The starting design was a 119-residue nanobody modelled against UPF0235 protein E3J38_07590, from a candidate division TA06 bacterium.

Target sequence: MKKIRVRIKPRALKDEIVGYDSEGVLVVRVSAPPAKGKANRRLIELLAKASGVPKKSIKIISGASSRQKLLTVPDDACLPSRKSETK

Starting design: QVQLVESGGGLVQAGGSLRLSCTASGRTSSINNMAWFRQAPGKEREFLATVSKSGKYSYYMDSVKGRFTISRDKGKNTVYLQMDSLKPEDTAVYYCTAEVDWSTGKTYWGQGTQVTVSS

In silico complex, binder last:
Amino acid sequence: MKKIRVRIKPRALKDEIVGYDSEGVLVVRVSAPPAKGKANRRLIELLAKASGVPKKSIKIISGASSRQKLLTVPDDACLPSRKSETK
Amino acid sequence: QVQLVESGGGLVQAGGSLRLSCTASGRTSSINNMAWFRQAPGKEREFLATVSKSGKYSYYMDSVKGRFTISRDKGKNTVYLQMDSLKPEDTAVYYCTAEVDWSTGKTYWGQGTQVTVSS
Repeated sequence: MKKIRVRIKPRALKDEIVGYDSEGVLVVRVSAPPAKGKANRRLIELLAKASGVPKKSIKIISGASSRQKLLTVPDDACLPSRKSETK
Repeated sequence: QVQLVESGGGLVQAGGSLRLSCTASGRTSSINNMAWFRQAPGKEREFLATVSKSGKYSYYMDSVKGRFTISRDKGKNTVYLQMDSLKPEDTAVYYCTAEVDWSTGKTYWGQGTQVTVSS
């Protein structure tokens, strides 16, 4: 399992994985309202569809009521690559 | 450590196609996802596409979805980028990357290969 920080932006025109911000947080727009639970369910659906893994394998482990969340996904999940220096 | 060598870049007319290859060597067992980035003159590096370690899953940015195809040989550390319907705005240095640690984001980069698309 790998951990990913996500910042959710509800009430978007459509679902979209925007990319990483300057802090390394994956920014995701969802069309669902910010109402309790709806945006979270839409986030999981979008991430599952984009990364190719089942919805049930994606879990919010922190920040369920916050705009910034910590999730776990399977190691083989395919999401945008983060920039990092390496030598 | 991991070394990456890209090949297949060159000059092509708009509407044409190119296939890039990237082969990893060294401690390749630690490689998870492999990816392609590009950098046009005066712009920041842009993530394009990634393919999972198993080769089963891939992800594309909208700017290249439908035109570019990333693939990875089963059990090998070679990744490809098939680029179709090329446009002058695709002109850039293309970089192959190999992620070895998701938690830190540790990633090796190739030296890049130039792709030039003429109108």

All structures and changes in binding described here were computed, and none was measured. Residues are numbered sequentially along each chain, not by an antibody scheme.

The binder's CDR2 lay along a target loop, with Ser52, Lys53 and Ser54 hydrogen bonding to target Asp76, and Thr50, Tyr57 and Tyr59 gathered around target Cys78. Framework residues Phe37 and Phe47 met the same loop near Ser81. From CDR3, Trp102 reached across target Lys2, Ile4 and Arg82, while Tyr108 rested on target Thr86. Each round edited the running best, which at first was this design.

The first round put leucine in place of Tyr59 in CDR2, and the result scored above the starting design. The tyrosine had lain against target Ile17, Ala50, Cys78 and Pro80. Leucine gave up Ile17, kept the others and added Leu79, which suggests that a smaller aliphatic side chain fitted this nonpolar patch more closely. The edit was carried forward.

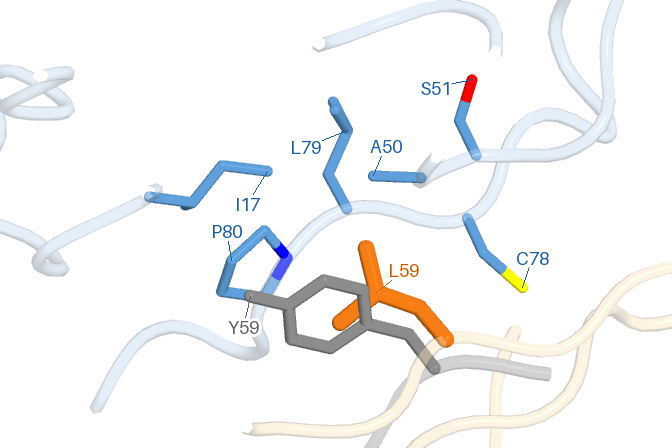
Leucine in place of Tyr59, with the old side chain gray, the new one orange, and target residues including Ala50, Cys78, Leu79 and Pro80 blue. Only one of the repeated predictions is pictured each time, with dashes for its possible hydrogen bonds; a bond that most other predictions lack is treated as absent in the text.

With tyrosine in place of Lys53, also in CDR2, the design was expected to be a weaker binder than the running best. Both residues only grazed target Asp76, so the contacts did not explain the drop. Removing a positive charge near that aspartate may have mattered, and the lysine stayed.

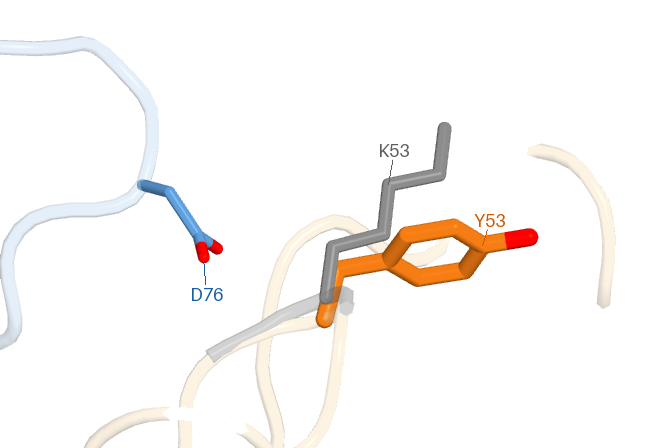
Tyrosine in place of Lys53, beside target Asp76.

Next came tyrosine in place of Ser103 in CDR3, which scored about level with the running best. Serine had only brushed target Arg82, whereas tyrosine lay against target Lys2 and Lys3 and hydrogen bonded to the Lys3 backbone. New contacts need not bring a net gain, since fixing flexible side chains and displacing their water has a cost. The edit was not kept.

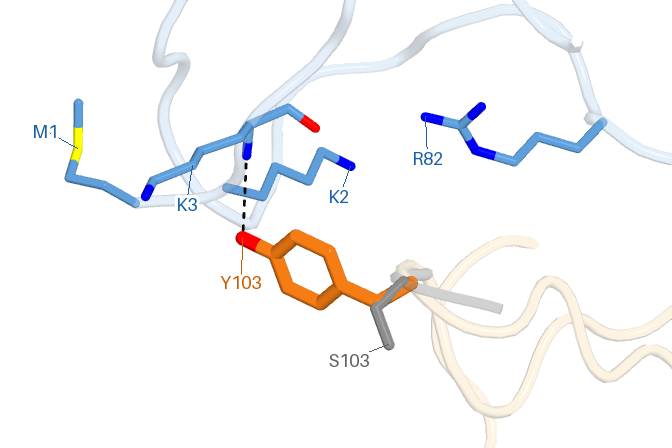
Tyrosine in place of Ser103, with target Met1, Lys2, Lys3 and Arg82.

Tyrosine in place of Trp102, in CDR3, scored below the running best. Tryptophan had spanned target Lys2, Ile4, Leu79 and Arg82 and hydrogen bonded to the Lys3 backbone. Tyrosine lost that bond and the packing against Arg82, though its backbone still bonded to that arginine. It gained packing and a hydrogen bond with target Tyr20, while binder Asn33 bonded to the backbone of target Ala77 and binder Glu99 formed a salt bridge with target Lys2. These gains apparently could not replace the broad indole ring, and Trp102 was retained.

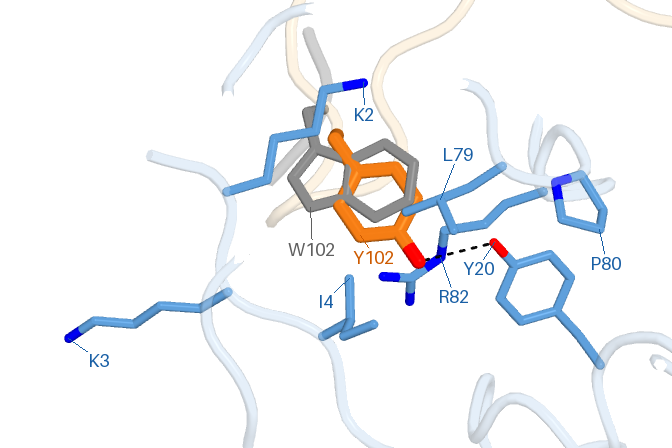
Tyrosine in place of Trp102, among target residues including Lys2, Lys3, Ile4, Tyr20, Leu79 and Arg82.

The round with threonine in place of Lys56 gave what was expected to be a weaker binder. This CDR2 lysine had made glancing contact with target Asp76, while threonine had no lasting contact, and the backbone hydrogen bond from binder Ser54 to Asp76 disappeared. Lost charge attraction or a shift in the loop could have been responsible. The running best was unchanged.

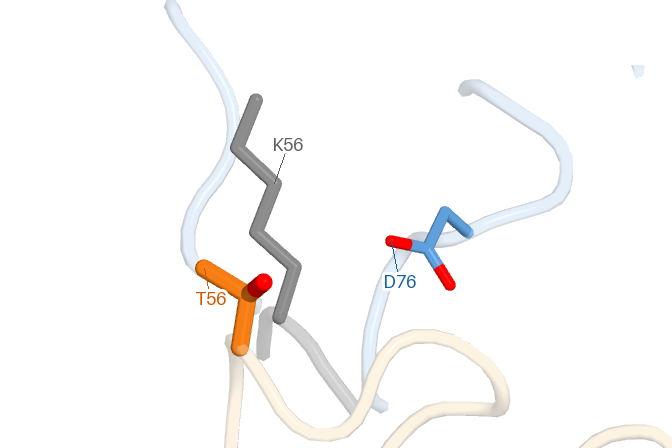
Threonine in place of Lys56, with target Asp76.

Two CDR2 edits came together, aspartate in place of Ser58 and histidine in place of Leu59, and the design scored far below the running best. Ser58 had skimmed target Ala50 and Cys78, and Leu59 had covered the nonpolar patch. The edited binder could not be placed reliably, so there were no new contacts to read. A charge and a polar ring plausibly suited that patch poorly, but their effects could not be separated. Both were dropped.

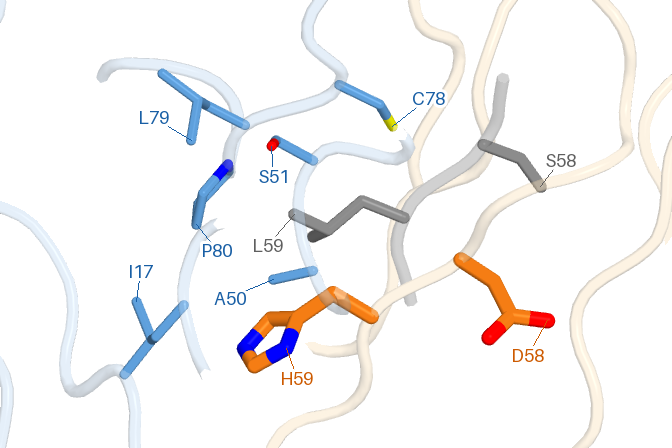
Aspartate in place of Ser58 and histidine in place of Leu59, with target residues including Ala50, Cys78, Leu79 and Pro80.

Lysine in place of Tyr57 in CDR2, together with serine in place of Thr107 in CDR3, was expected to make a stronger binder. Like the tyrosine, the lysine lay against target Gly52 and Asp76, but it added a salt bridge to the aspartate. Binder position 107 merely traded a faint contact with target Ser84 for one with Glu85. Meanwhile binder Ser52 lost its hydrogen bond and packing with Asp76, and binder Ser54 lost its backbone bond there. The salt bridge is a plausible source of the gain, although neither edit was tried alone. Both entered the running best.

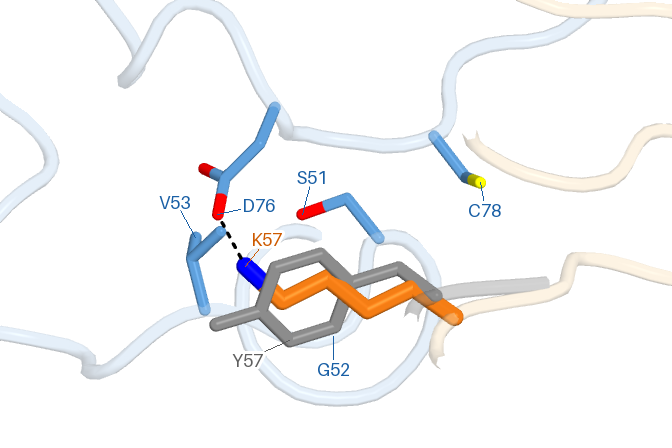
Lysine in place of Tyr57, with target residues including Gly52, Asp76 and Cys78.

Another round combined aspartate in place of Val51 with valine in place of Leu59, and it scored far below the running best. Val51, in CDR2, had been in marginal contact with target Cys78, while Leu59 had sat against Ala50, Cys78, Leu79 and Pro80 of the target. No trustworthy arrangement of the new complex emerged. The aspartate may have disturbed the fold of CDR2, or valine may have been too short for the patch, or both. Neither edit was kept.

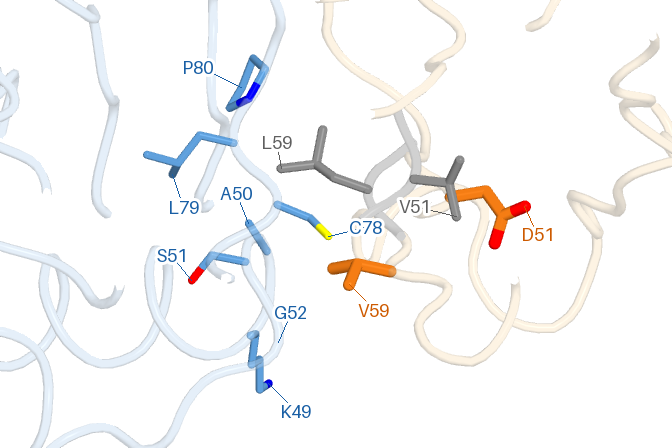
Aspartate in place of Val51 and valine in place of Leu59, with target residues including Ala50, Cys78, Leu79 and Pro80.

Alanine in place of Ser103 left predicted binding about the same. Either residue just brushed target Arg82, so the hydroxyl seemed to contribute little. Binder Phe37 gained packing against target Lys83 and binder Arg45 a backbone hydrogen bond to it, without evident benefit. Serine remained.

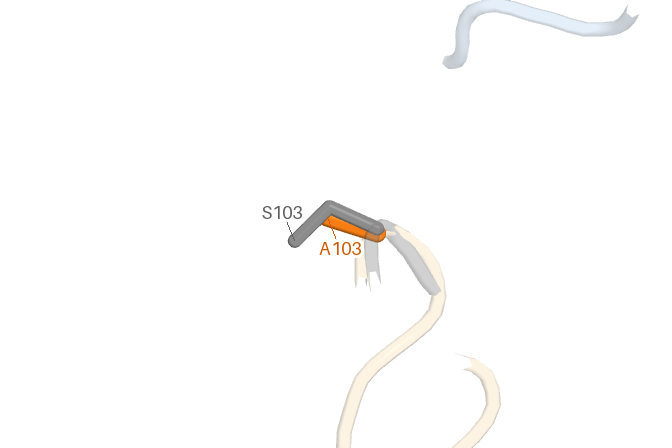
Alanine in place of Ser103, with no target residue near enough to draw.

With arginine in place of Lys53, the design scored on a par with the running best and was set aside. Neither side chain held a steady contact with the target. Arginine preserved the positive charge that tyrosine had removed, which fits a longer-range electrostatic role without proving one.

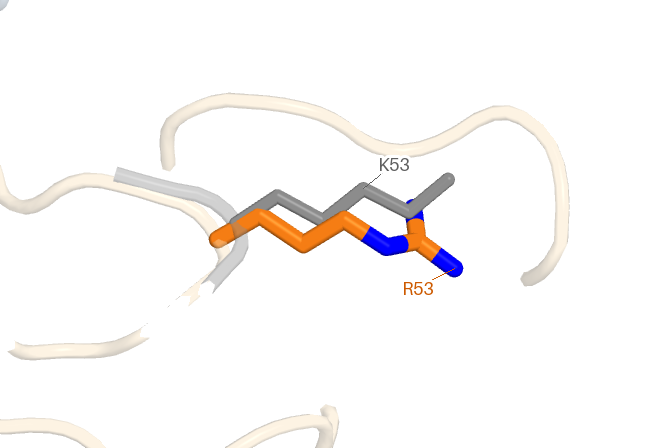
Arginine in place of Lys53, with no target residue within drawing range.

Serine in place of Thr104, in CDR3, made little difference to predicted binding. Threonine had lightly touched target Arg82, and serine had no persistent partner, so that touch was probably worth little. The edit was not adopted.

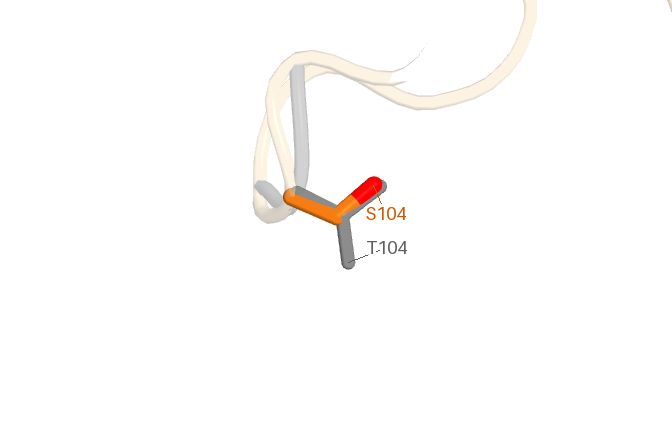
Serine in place of Thr104, with no target residue close enough to appear.

Aspartate in place of Ser52, in CDR2, scored above the running best. By this stage the serine had only slight contact with target Asp76 and Cys78, and aspartate kept just the touch on Cys78. Elsewhere, binder framework residue Trp109 came to rest against target Ser84. The local contacts did not explain the gain, particularly for a negative charge introduced near target Asp76. An effect on the shape of the binder loop is one possibility. The edit was carried forward.

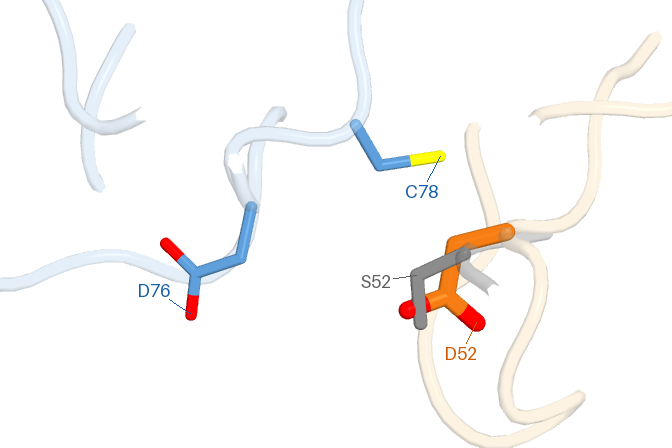
Aspartate in place of Ser52, with target Asp76 and Cys78.

The design with threonine in place of Ser58 was expected to bind about as well as the running best. Both residues skimmed target Ala50 and Cys78, so the extra methyl group appeared to be tolerated without finding anything to fill. The serine was retained.

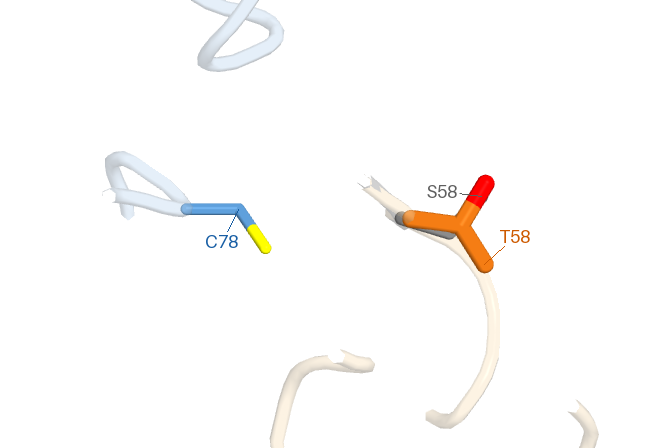
Threonine in place of Ser58, beside target Cys78.

Isoleucine in place of Leu59, paired with alanine in place of Ser103, was expected to give a weaker binder. Where leucine had met target Ala50, Cys78, Leu79 and Pro80, isoleucine held only Pro80. Alanine lost the serine's faint contact with target Arg82, and binder Thr50 gained a hydrogen bond to the backbone of target Ser81. Isoleucine branches closer to the backbone than leucine, which may have kept it from spreading over the patch. The pair was discarded.

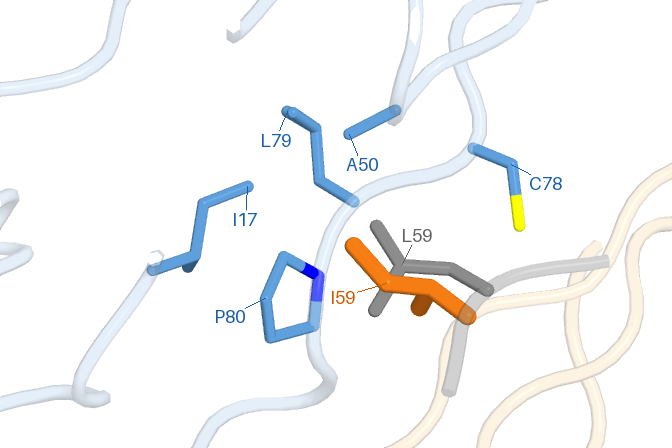
Isoleucine in place of Leu59, with target Ile17, Ala50, Cys78, Leu79 and Pro80.

Alanine in place of Ser103 was then tried alone on the same running best, and it scored about the same. The light contact with target Arg82 persisted, and binder Ser107 gained a backbone hydrogen bond to target Thr86. The edit was not kept, but it pointed to isoleucine as the likely cause of the previous round's loss.

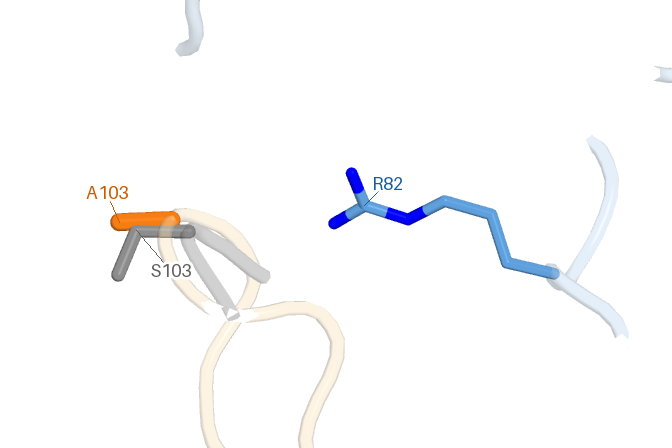
Alanine in place of Ser103, with target Arg82.

Arginine in place of Lys53 returned, now next to binder Asp52, and predicted binding was essentially unchanged. Again neither residue engaged the target steadily. Binder Thr104 gained a hydrogen bond between its backbone and that of target Thr86, while binder Trp109 lost its packing against target Ser84. The lysine stayed.

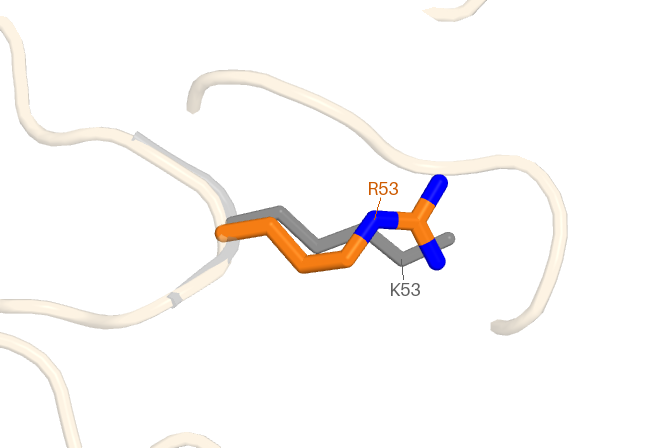
Arginine in place of Lys53, with no target residue near enough to show.

Serine in place of Thr104 was also repeated, and it scored level with the running best. The slight contact with target Arg82 vanished as before. Binder Gly105 and Ser107 gained backbone hydrogen bonds to target Ser84 and Thr86 respectively, while binder Trp109 no longer rested on Ser84. The edit was left out.

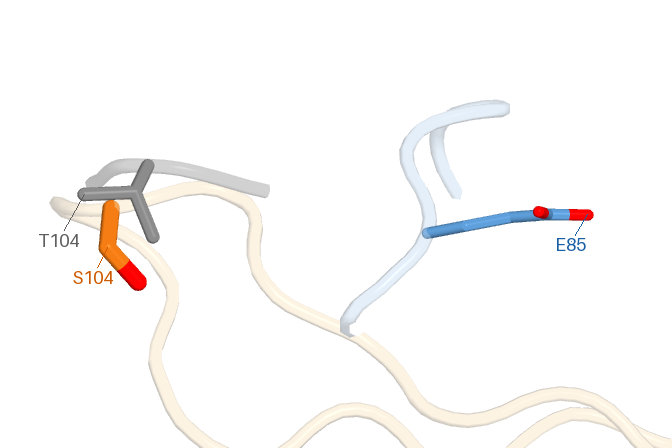
Serine in place of Thr104, with target Glu85.

The best design overall carried aspartate in place of Ser52, lysine in place of Tyr57, leucine in place of Tyr59 and serine in place of Thr107. It scored far above the starting design, and its interface was predicted with confidence.

Final design: QVQLVESGGGLVQAGGSLRLSCTASGRTSSINNMAWFRQAPGKEREFLATVDKSGKKSLYMDSVKGRFTISRDKGKNTVYLQMDSLKPEDTAVYYCTAEVDWSTGKSYWGQGTQVTVSS

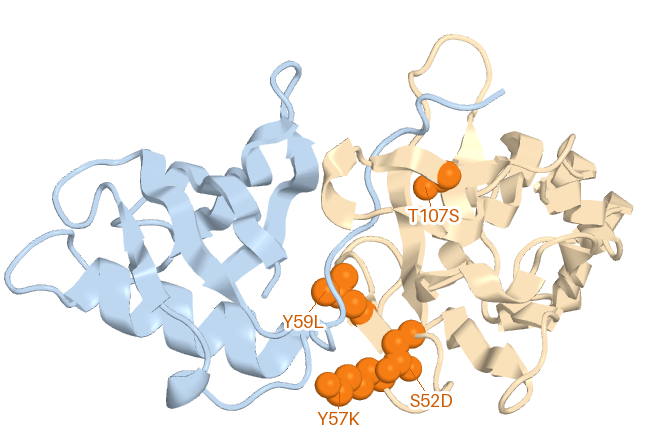
The whole final complex, with the target pale blue, the binder pale orange and the side chains that differ from the start as orange spheres.

Against this target, the predictions favor a binder anchored by Leu59 and Trp102. Leucine suited the target patch of Ala50, Cys78, Leu79 and Pro80 better than tyrosine and, apparently, isoleucine. Tryptophan bridged target Lys2, Ile4, Leu79 and Arg82 while bonding to the Lys3 backbone. Binder Phe37, Phe47 and Thr50 supported the interface around target Ser81, though they were never varied. Near target Asp76, the predictions favor lysine at binder position 57, tested only alongside Ser107, with positive side chains retained at 53 and 56 and, for unclear reasons, aspartate at 52. Binder positions 103 and 104 were indifferent to the edits tried. The predictions argue against a smaller ring at 102 and, most strongly, against combining an aspartate at 51 or 58 with the loss of Leu59.